Engineer: The surface this binder covers is a patch of strands, loops and a helix end on the Type I restriction enzyme R protein N-terminal domain-containing protein from Bifidobacterium. The design is a 72-residue minibinder.

Target sequence: MPVSLTPPLSDFSTGVAVHSEEDAKQKIIMPYLRSLGYSEKEMRFENPITVQAGSRKVTLYSDIEILVDGRPEIIIDAKKPSHTINDTDVLQVTSYAKLVDVQSAYCAFVTNGHDLKGVNVSTGAAMPGIP

Starting binder: MKRRAAFRNKGFIDLRREARLALRRLERKASSRYSAAIIEAFWDSLYEAILQGDVEEIERLKNQFLELIERL

A model of the two together, with the target as the first chain:
């Protein structure tokens, strides 16, 4: 069985008392992403996109986009630690990922700082972790 | 010996970044040559190797993408 070469999210959440979404993002999620090798230079934060839905404009948000060669590839939404991640959360972040650029981002994740749920955007298949 | 160096977090992170950049460059430069399905299969292969921690496969894929770019 292959051994993970990067630390799991639990290494960053264990023993860390956070209650707000912003505290979870700053104290758990960002350190975790940095441990995966992503620097803030490779990220875009709280980027709104506006799409035309028939006669209406709809604005979508994500908390963190990881960029590869200037294009968003991994979309990550943060929730407060008390929030139980549900299917609506995944659908919302997936919708953003499909519309963020000319081509869809590859994957989308939602996390509350101790749980992580995500999908391959094109297939909808569950992904075991952030690549 | 070299496997111990390959288990260092920094080396894996750098290789992973390089492979993703190579594939993004291939995708951009070869969009008329490869179907969207073929490009997606390259991304699926790369991300599977990354998630498995398969350093050798990531390096093979990176080199493959760079070679394909050179052939353009």
């Amino acid at each position: 069985m292959p051994v993970s070469l990067t630390p799991p999210l639990s290494d960053f959440s264990t023993g860390v008392a956070v209650h707000s979404e912003e505290d979870a993002k700053q104290k758990i999620i960002m350190p975790y992403l940095r441990s995966l090798g992503y620097s803030e230079k490779e990220m875009r934060f709280e980027n709104p996109i506006t799409v035309q839905a028939g006669s209406r404009k709809v604005t979508l948000y994500s908390d963190i986009e990881i960029l590869v060669d200037g294009r968003p590839e991994i979309i990550i939404d943060a929730k407060k630690p008390s929030h139980t991640i549900n299917d609506t959360d995944v659908l919302q972040v997936t919708s953003y990922a499909k519309l963020v650029d000319v081509q869809s981002a590859y994957c989308a994740f939602v996390t509350n700082g101790h749980d992580l749920k995500g999908v391959n955007v094109s297939t909808g298949a569950a992904m075991p972790g952030i690549p | 010996m070299k496997r111990r160096a390959a288990f260092r977090n920094k080396g894996f992170i750098d290789l992973r970044r390089e492979a993703r950049l190579a594939l993004r460059r291939l995708e951009r430069k070869a969009s008329s040559r490869y179907s969207a399905a073929i490009i997606e299969a390259f991304w699926d292969s790369l991300y599977e190797a990354i998630l498995q921690g398969d350093v050798e496969e990531i390096e093979r894929l990176k080199n493959q993408f760079l070679e394909l770019i050179e052939r353009l």

Analyst: Two binder helices lie across that patch. Every structure and binding outcome here is a computational judgment from a predicted interface, not a measurement.

Engineer: Each variant changes the binder and is compared with the working design, the best so far. Ile50 rests against target Pro131. Is Ile50→Tyr a stronger binder?

Analyst: No, it is predicted to be far weaker. No reliable pose emerges, but tyrosine may be too bulky beside that proline.

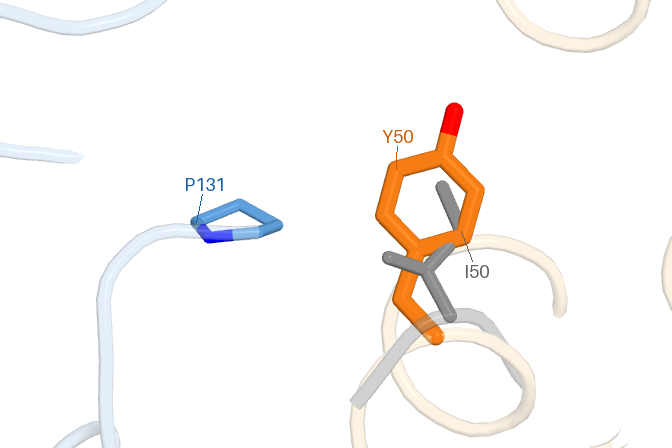
Ile50→Tyr on the earlier pose near target Pro131, with the old side chain gray, the new one orange and target residues blue. Here and below, any dashes link polar atoms that lie close in one sampled model; only those that persist from model to model count as bonds in the text.

Engineer: Arg24 lies against target Val68, Asp69 and the like-charged Arg71, hydrogen-bonds to Val68's backbone and forms a salt bridge with target Glu73. Where does Arg24→Met land?

Analyst: Below the working design in predicted binding, with an uncertain pose. Methionine removes the repulsion, but losing the polar bonds probably costs more.

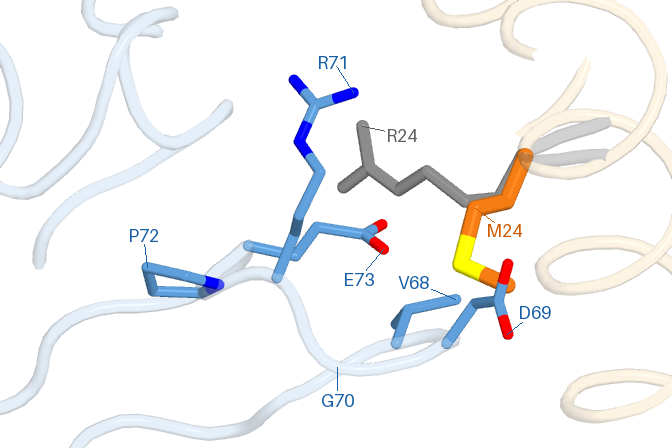
Arg24→Met on the earlier pose, beside target Val68 through Glu73.

Engineer: Does Arg24→Tyr, replacing the same contacts, hold the target more firmly?

Analyst: No, much less firmly in the prediction, and again without a dependable pose. A rigid, neutral ring seems a poor substitute for a flexible, positive side chain.

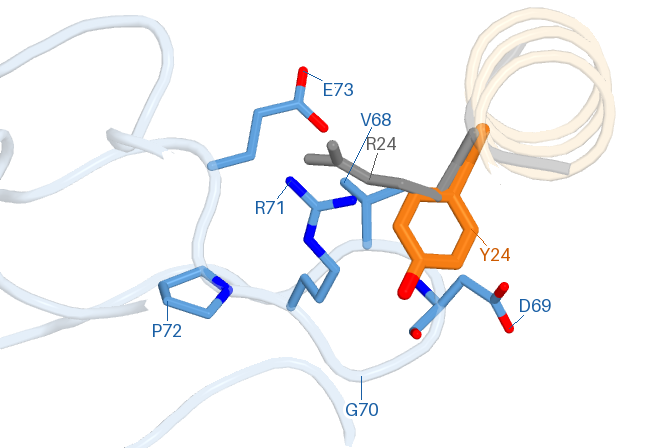
Arg24→Tyr on the earlier pose, beside target Val68 through Glu73.

Engineer: Glu27 pairs with target Arg71, and Trp43 leans on target Glu73 and Tyr106. What is the verdict on Glu27→Arg + Trp43→His?

Analyst: A large predicted improvement, making this the working design. Arg27 hydrogen-bonds to target Gln103, while His43 bonds to target Glu73 and stays against Tyr106. The pose shifts: binder Arg16 meets target Tyr38, and binder Arg20 bonds to the backbone of target Pro131. Binder Phe12 leaves target Leu5 and Thr6, and binder Ile13 leaves target Leu36. The new hydrogen bonds may explain the gain, though neither substitution can be credited alone.

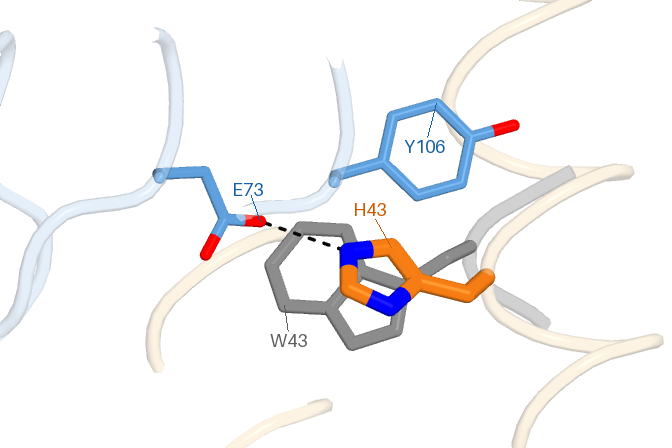
Trp43→His with target Glu73 and Tyr106.

Engineer: Phe12 now has no lasting target contact. How does Phe12→Asp change binding?

Analyst: It sharply erodes predicted binding. Aspartate finds no partner either, and the pose shifts, bringing binder Arg20 against target Tyr38 and binder Arg24 against target Asp69. These contacts don't explain the loss.

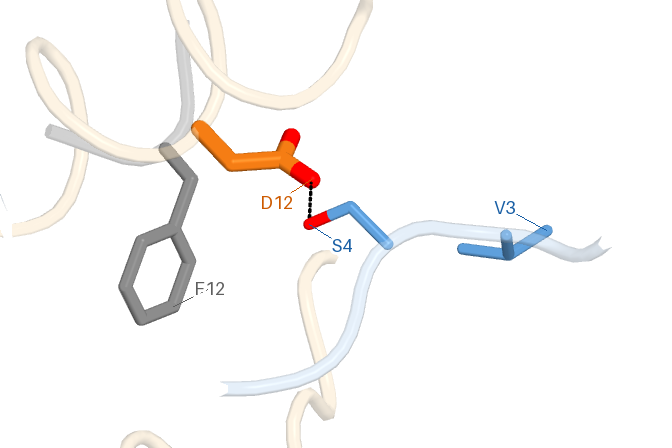
Phe12→Asp with target Val3 and Ser4.

Engineer: His43 and Tyr47 both hydrogen-bond to target Glu73 and touch target Tyr106, and Tyr47 also meets target Pro131. Is His43→Ile + Tyr47→Asn stronger?

Analyst: No, it is computed to be far weaker, with no trustworthy placement. Removing both rings probably dismantles the packing and bonding there, although their shares can't be separated.

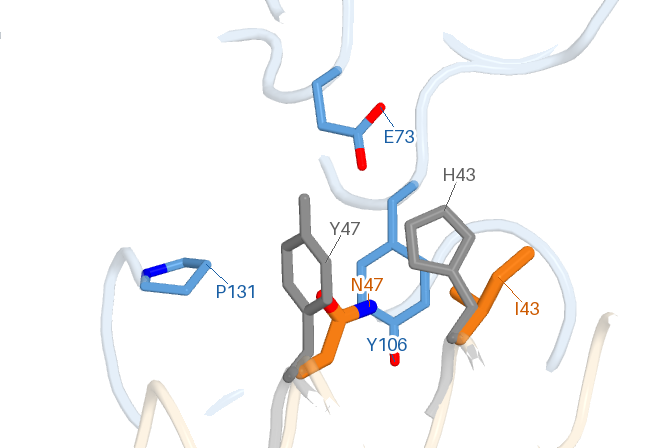
His43→Ile + Tyr47→Asn on the earlier pose, with target Glu73, Tyr106 and Pro131.

Engineer: Leu21 sits against target Asp69. Where does Leu21→Phe land?

Analyst: Far below the working design, as modelled. The ring still touches Asp69, and binder Arg17 gains a salt bridge to target Glu42, so the contacts leave the drop unexplained.

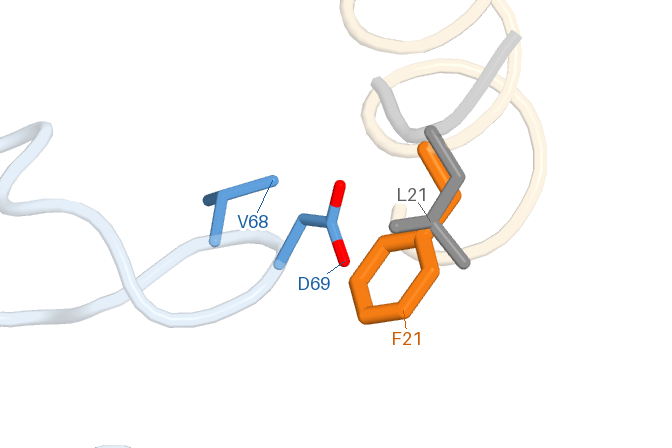
Leu21→Phe with target Val68 and Asp69.

Engineer: Tyr47 and Ile50 share target Pro131, with Tyr47 also engaging target Glu73 and Tyr106. Does Tyr47→Asp + Ile50→Glu grip more firmly?

Analyst: No, the expected grip is much looser. Neither acid keeps a steady contact, and the binder sits differently. Together they trade nonpolar packing for negative charge, which Glu73 may repel.

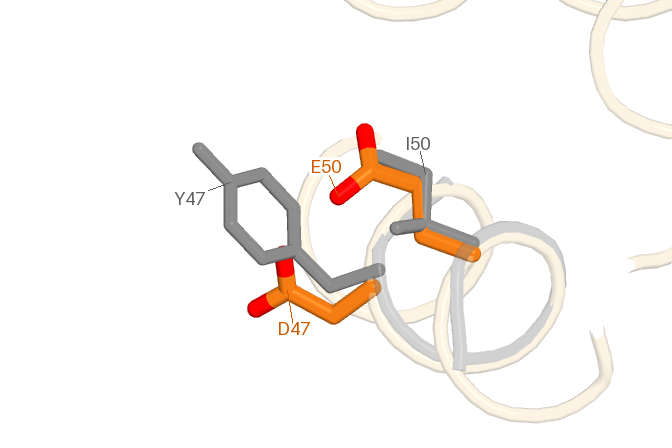
Tyr47→Asp + Ile50→Glu, with the old binder laid onto the new pose.

Engineer: In the current working design, Arg24 touches target Val68 and lies near target Arg71. What is the consequence of Arg24→Met here?

Analyst: A steep predicted decline. Methionine meets target Glu73, Ile74, Tyr106 and Pro131, but in a different pose. Arginine may help set the binder's position in a way that this packing cannot.

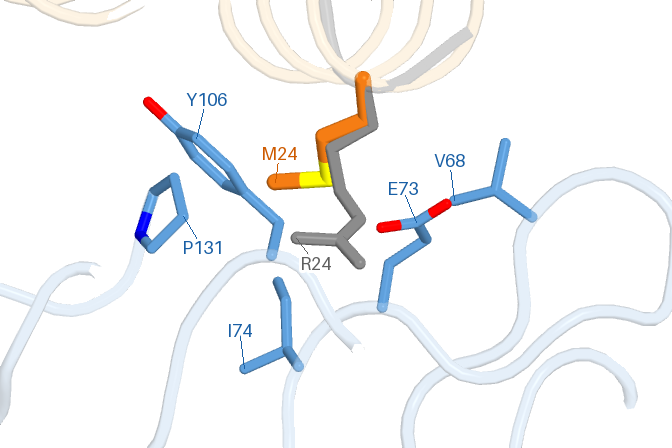
Arg24→Met with target Val68, Glu73, Ile74, Tyr106 and Pro131, the old binder laid onto the new pose.

Engineer: Ile13 touches target Gly37, while Arg16 bonds to the backbone of target Leu36 and lies against target Tyr38. What does Ile13→Ala + Arg16→Gly do?

Analyst: It greatly weakens computed binding and leaves the pose unresolved. The smaller residues probably cannot reach those partners, and glycine may also loosen the helix.

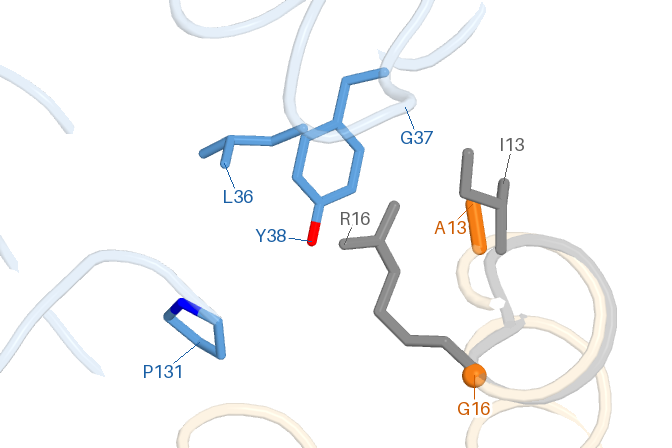
Ile13→Ala + Arg16→Gly on the earlier pose, with target Leu36, Gly37, Tyr38 and Pro131.

Engineer: Asp44 hydrogen-bonds to target Tyr106 and Asn120. Is Asp44→Leu stronger?

Analyst: No, it is predicted to be weaker. Leucine only grazes them, and binder Arg27 loses its bond to target Gln103. Binder Arg24 gains bonds to the backbones of target Pro72 and Ser104, apparently too little to replace aspartate's polar fit.

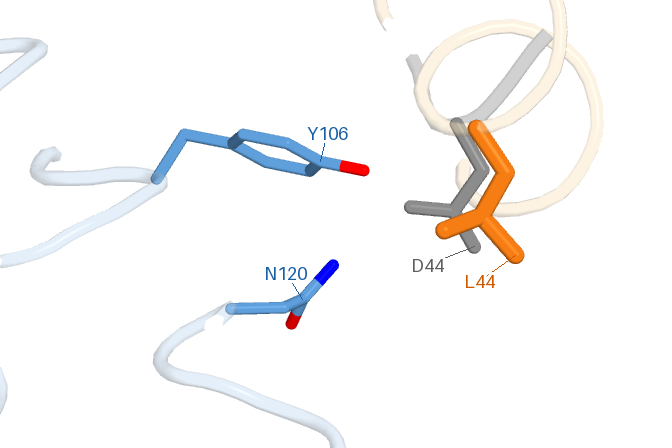
Asp44→Leu with target Tyr106 and Asn120.

Engineer: Glu40 hydrogen-bonds to target Ser122. Where does Glu40→Gln land?

Analyst: Above the working design in the prediction, so it is carried forward. Glutamine rests against Ser122 without that bond, and binder Arg24 gains one to the backbone of target Pro72. A neutral amide may be easier to bury than an acid, particularly one helical turn from binder Asp44.

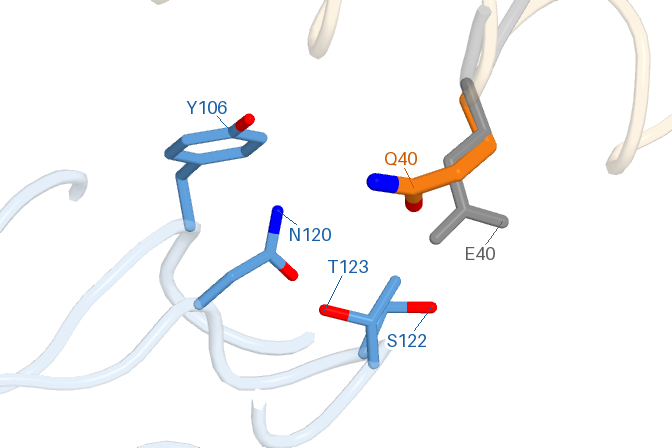
Glu40→Gln with target Tyr106, Asn120, Ser122 and Thr123.

Engineer: Phe12 still lacks a steady partner. Does Phe12→Ala leave the target more firmly bound?

Analyst: No, far less firmly, as computed. Alanine brushes target Leu5, binder Arg17 bonds to the backbone of target Gly37, and binder Arg20 meets target Tyr38, none of which explains a loss. Since aspartate also fares badly, the ring may support the binder's own fold.

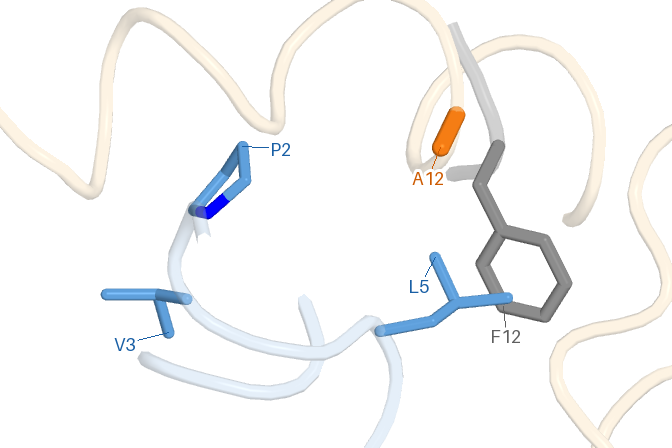
Phe12→Ala with target Pro2, Val3 and Leu5.

Engineer: His43 bonds to target Glu73 and touches target Tyr106. Sum up His43→Tyr.

Analyst: A predicted improvement, and the new working design. Tyrosine stays against Tyr106 without the Glu73 bond. Binder Leu21 gains contact with target Val68, while binder Leu51 leaves target Gly129. A well-fitting ring seems to matter more here than that hydrogen bond.

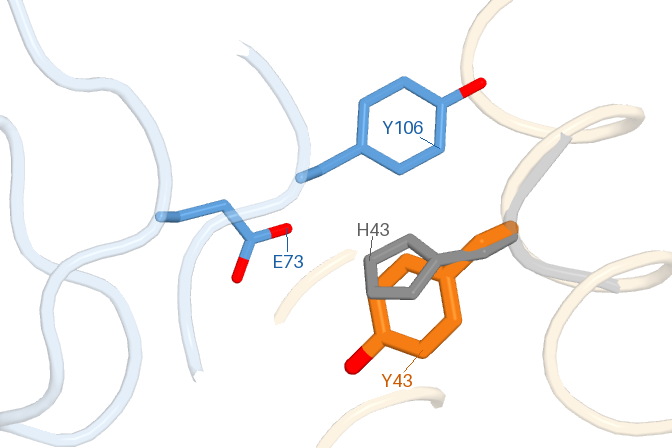
His43→Tyr with target Glu73 and Tyr106.

Engineer: Ala5, in a loop, has no regular target contact, and Ile50 touches target Pro131. How does Ala5→Ser + Ile50→Tyr change binding?

Analyst: It erodes modelled binding severely. Serine finds no partner, and tyrosine still meets Pro131, but the pose shifts. Binder Arg16 leaves target Tyr38, binder Arg20 loses its bond to Pro131, and binder Leu21 leaves target Val68. Crowding by tyrosine is the likely cause, given its earlier result alone.

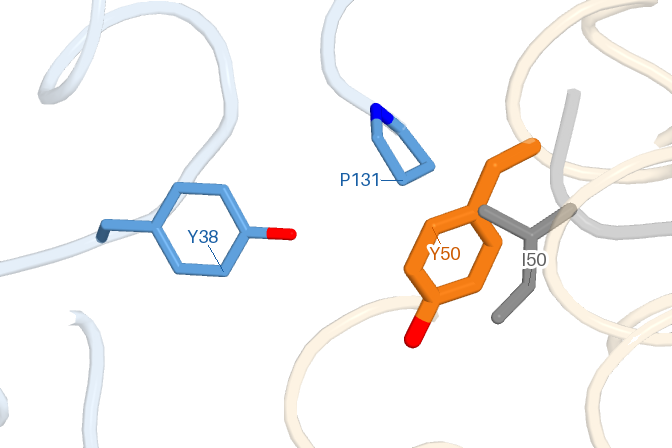
Ile50→Tyr with target Tyr38 and Pro131.

Engineer: Arg20 lies against target Tyr38 and Val68, bonding to Tyr38 and the backbone of target Pro131. Leu51 touches target Pro128 and Pro131. Is Arg20→Leu + Leu51→Gln stronger?

Analyst: No, it is expected to be weaker. Leu20 keeps only Val68. Gln51 retains both prolines and bonds to the backbone of target Gly129, and binder Ile13 regains target Leu36. Losing arginine's bonds is a plausible cause, but neither substitution is tried alone.

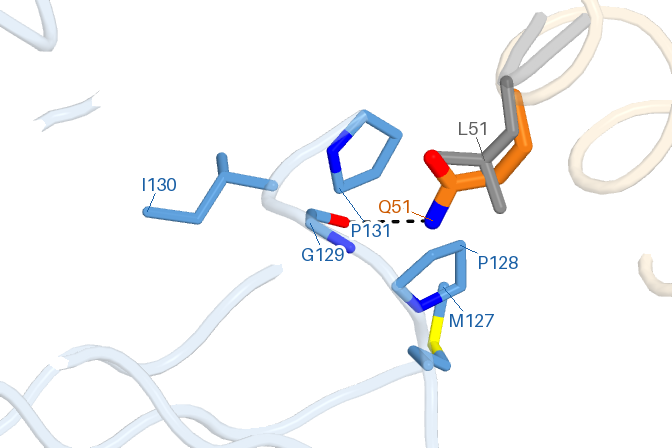
Leu51→Gln with target Met127 through Pro131.

Engineer: Arg4, in the loop, just skims target Leu5. Where does Arg4→Asp land?

Analyst: On par in predicted binding, so the working design stays. Aspartate has no steady partner, which suggests the original touch contributes little.

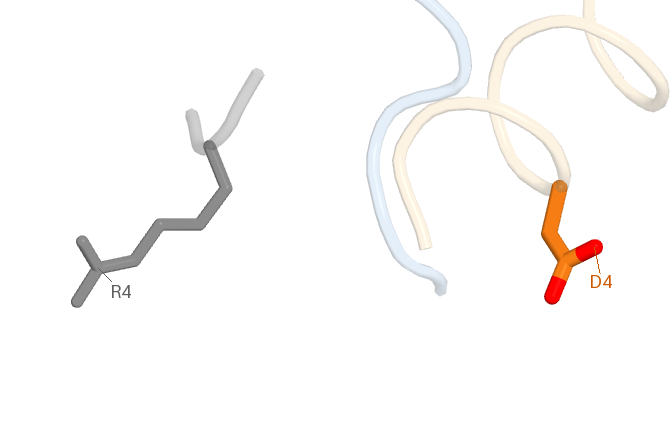
Arg4→Asp, with the old binder laid onto the new pose.

Engineer: Arg3 rests on target Pro8, and Arg28 forms a salt bridge with target Asp69. Does Arg3→Lys + Arg28→Ser hold more firmly?

Analyst: No, about as firmly by prediction, and it isn't kept. Both contacts vanish, as does that of binder Leu21 with target Val68. The two arginines probably sit at the rim, where water competes for their partners.

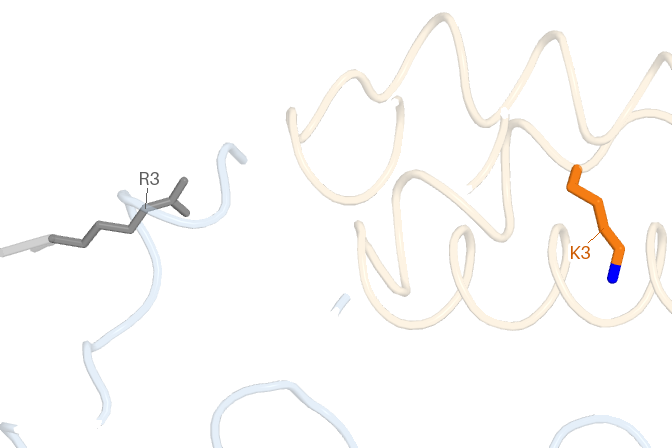
Arg3→Lys, with the old binder laid onto the new pose.

Engineer: Arg16 bonds to the backbone of target Leu36 and leans on target Tyr38. What is the verdict on Arg16→Asp?

Analyst: A large computed decline, with no convincing pose. Aspartate is short and cannot donate a hydrogen bond to a backbone carbonyl, so it probably loses this anchor.

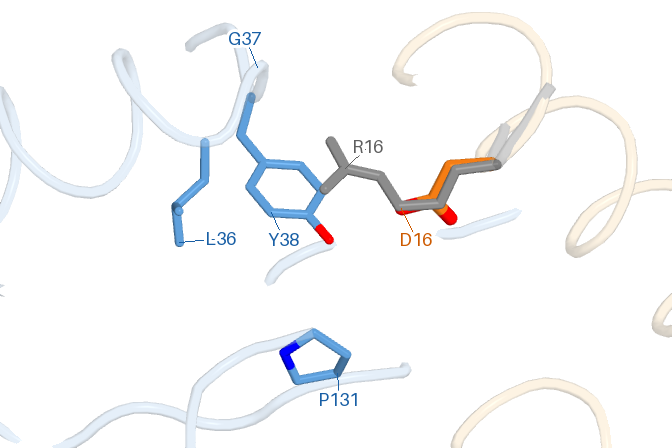
Arg16→Asp on the earlier pose, with target Leu36, Gly37, Tyr38 and Pro131.

Engineer: Which design comes out best overall?

Analyst: The one carrying Glu27→Arg + Glu40→Gln + Trp43→Tyr. It is predicted to bind far better than the start, with a confidently modelled interface.

Final binder: MKRRAAFRNKGFIDLRREARLALRRLRRKASSRYSAAIIQAFYDSLYEAILQGDVEEIERLKNQFLELIERL

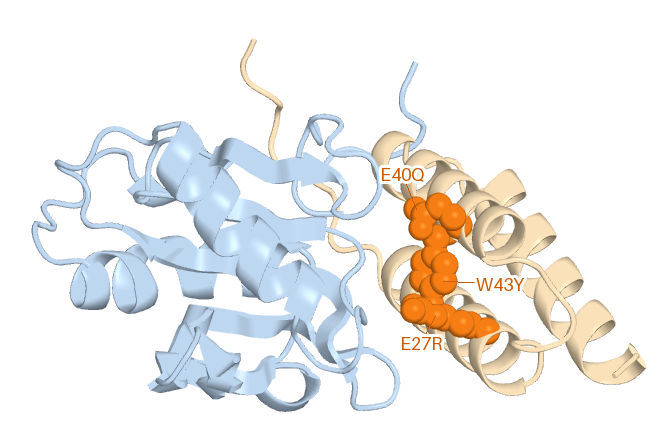
The final complex, with the target pale blue, the binder pale orange and side chains that differ from the start as orange spheres.

Engineer: What does this target want from a binder?

Analyst: On the binder's first helix, the predictions favor long, positive hydrogen-bond donors: Arg16 for target Leu36 and Tyr38, Arg24 for target Pro72 and Glu73, and probably Arg20 for target Tyr38 and Pro131. Arg27's own value is unsettled, since it arrives in a pair and has no steady contact in the final design.

On the second helix, they favor neutral Gln40 against target Ser122, aromatic Tyr43 against target Tyr106, and Asp44 bonding to target Tyr106 and Asn120. Compact, nonpolar Ile50 suits target Pro131. Tyr47 spans target Glu73, Tyr106 and Pro131, though the evidence for keeping it comes only from paired substitutions.

They disfavor larger rings at binder positions 21 and 50, leucine at 44, neutral replacements at 24, and acids at 16 or at 47 and 50 together. Binder Arg3, Arg4 and Arg28 appear replaceable, whereas the predictions favor keeping Phe12 even without a steady target contact.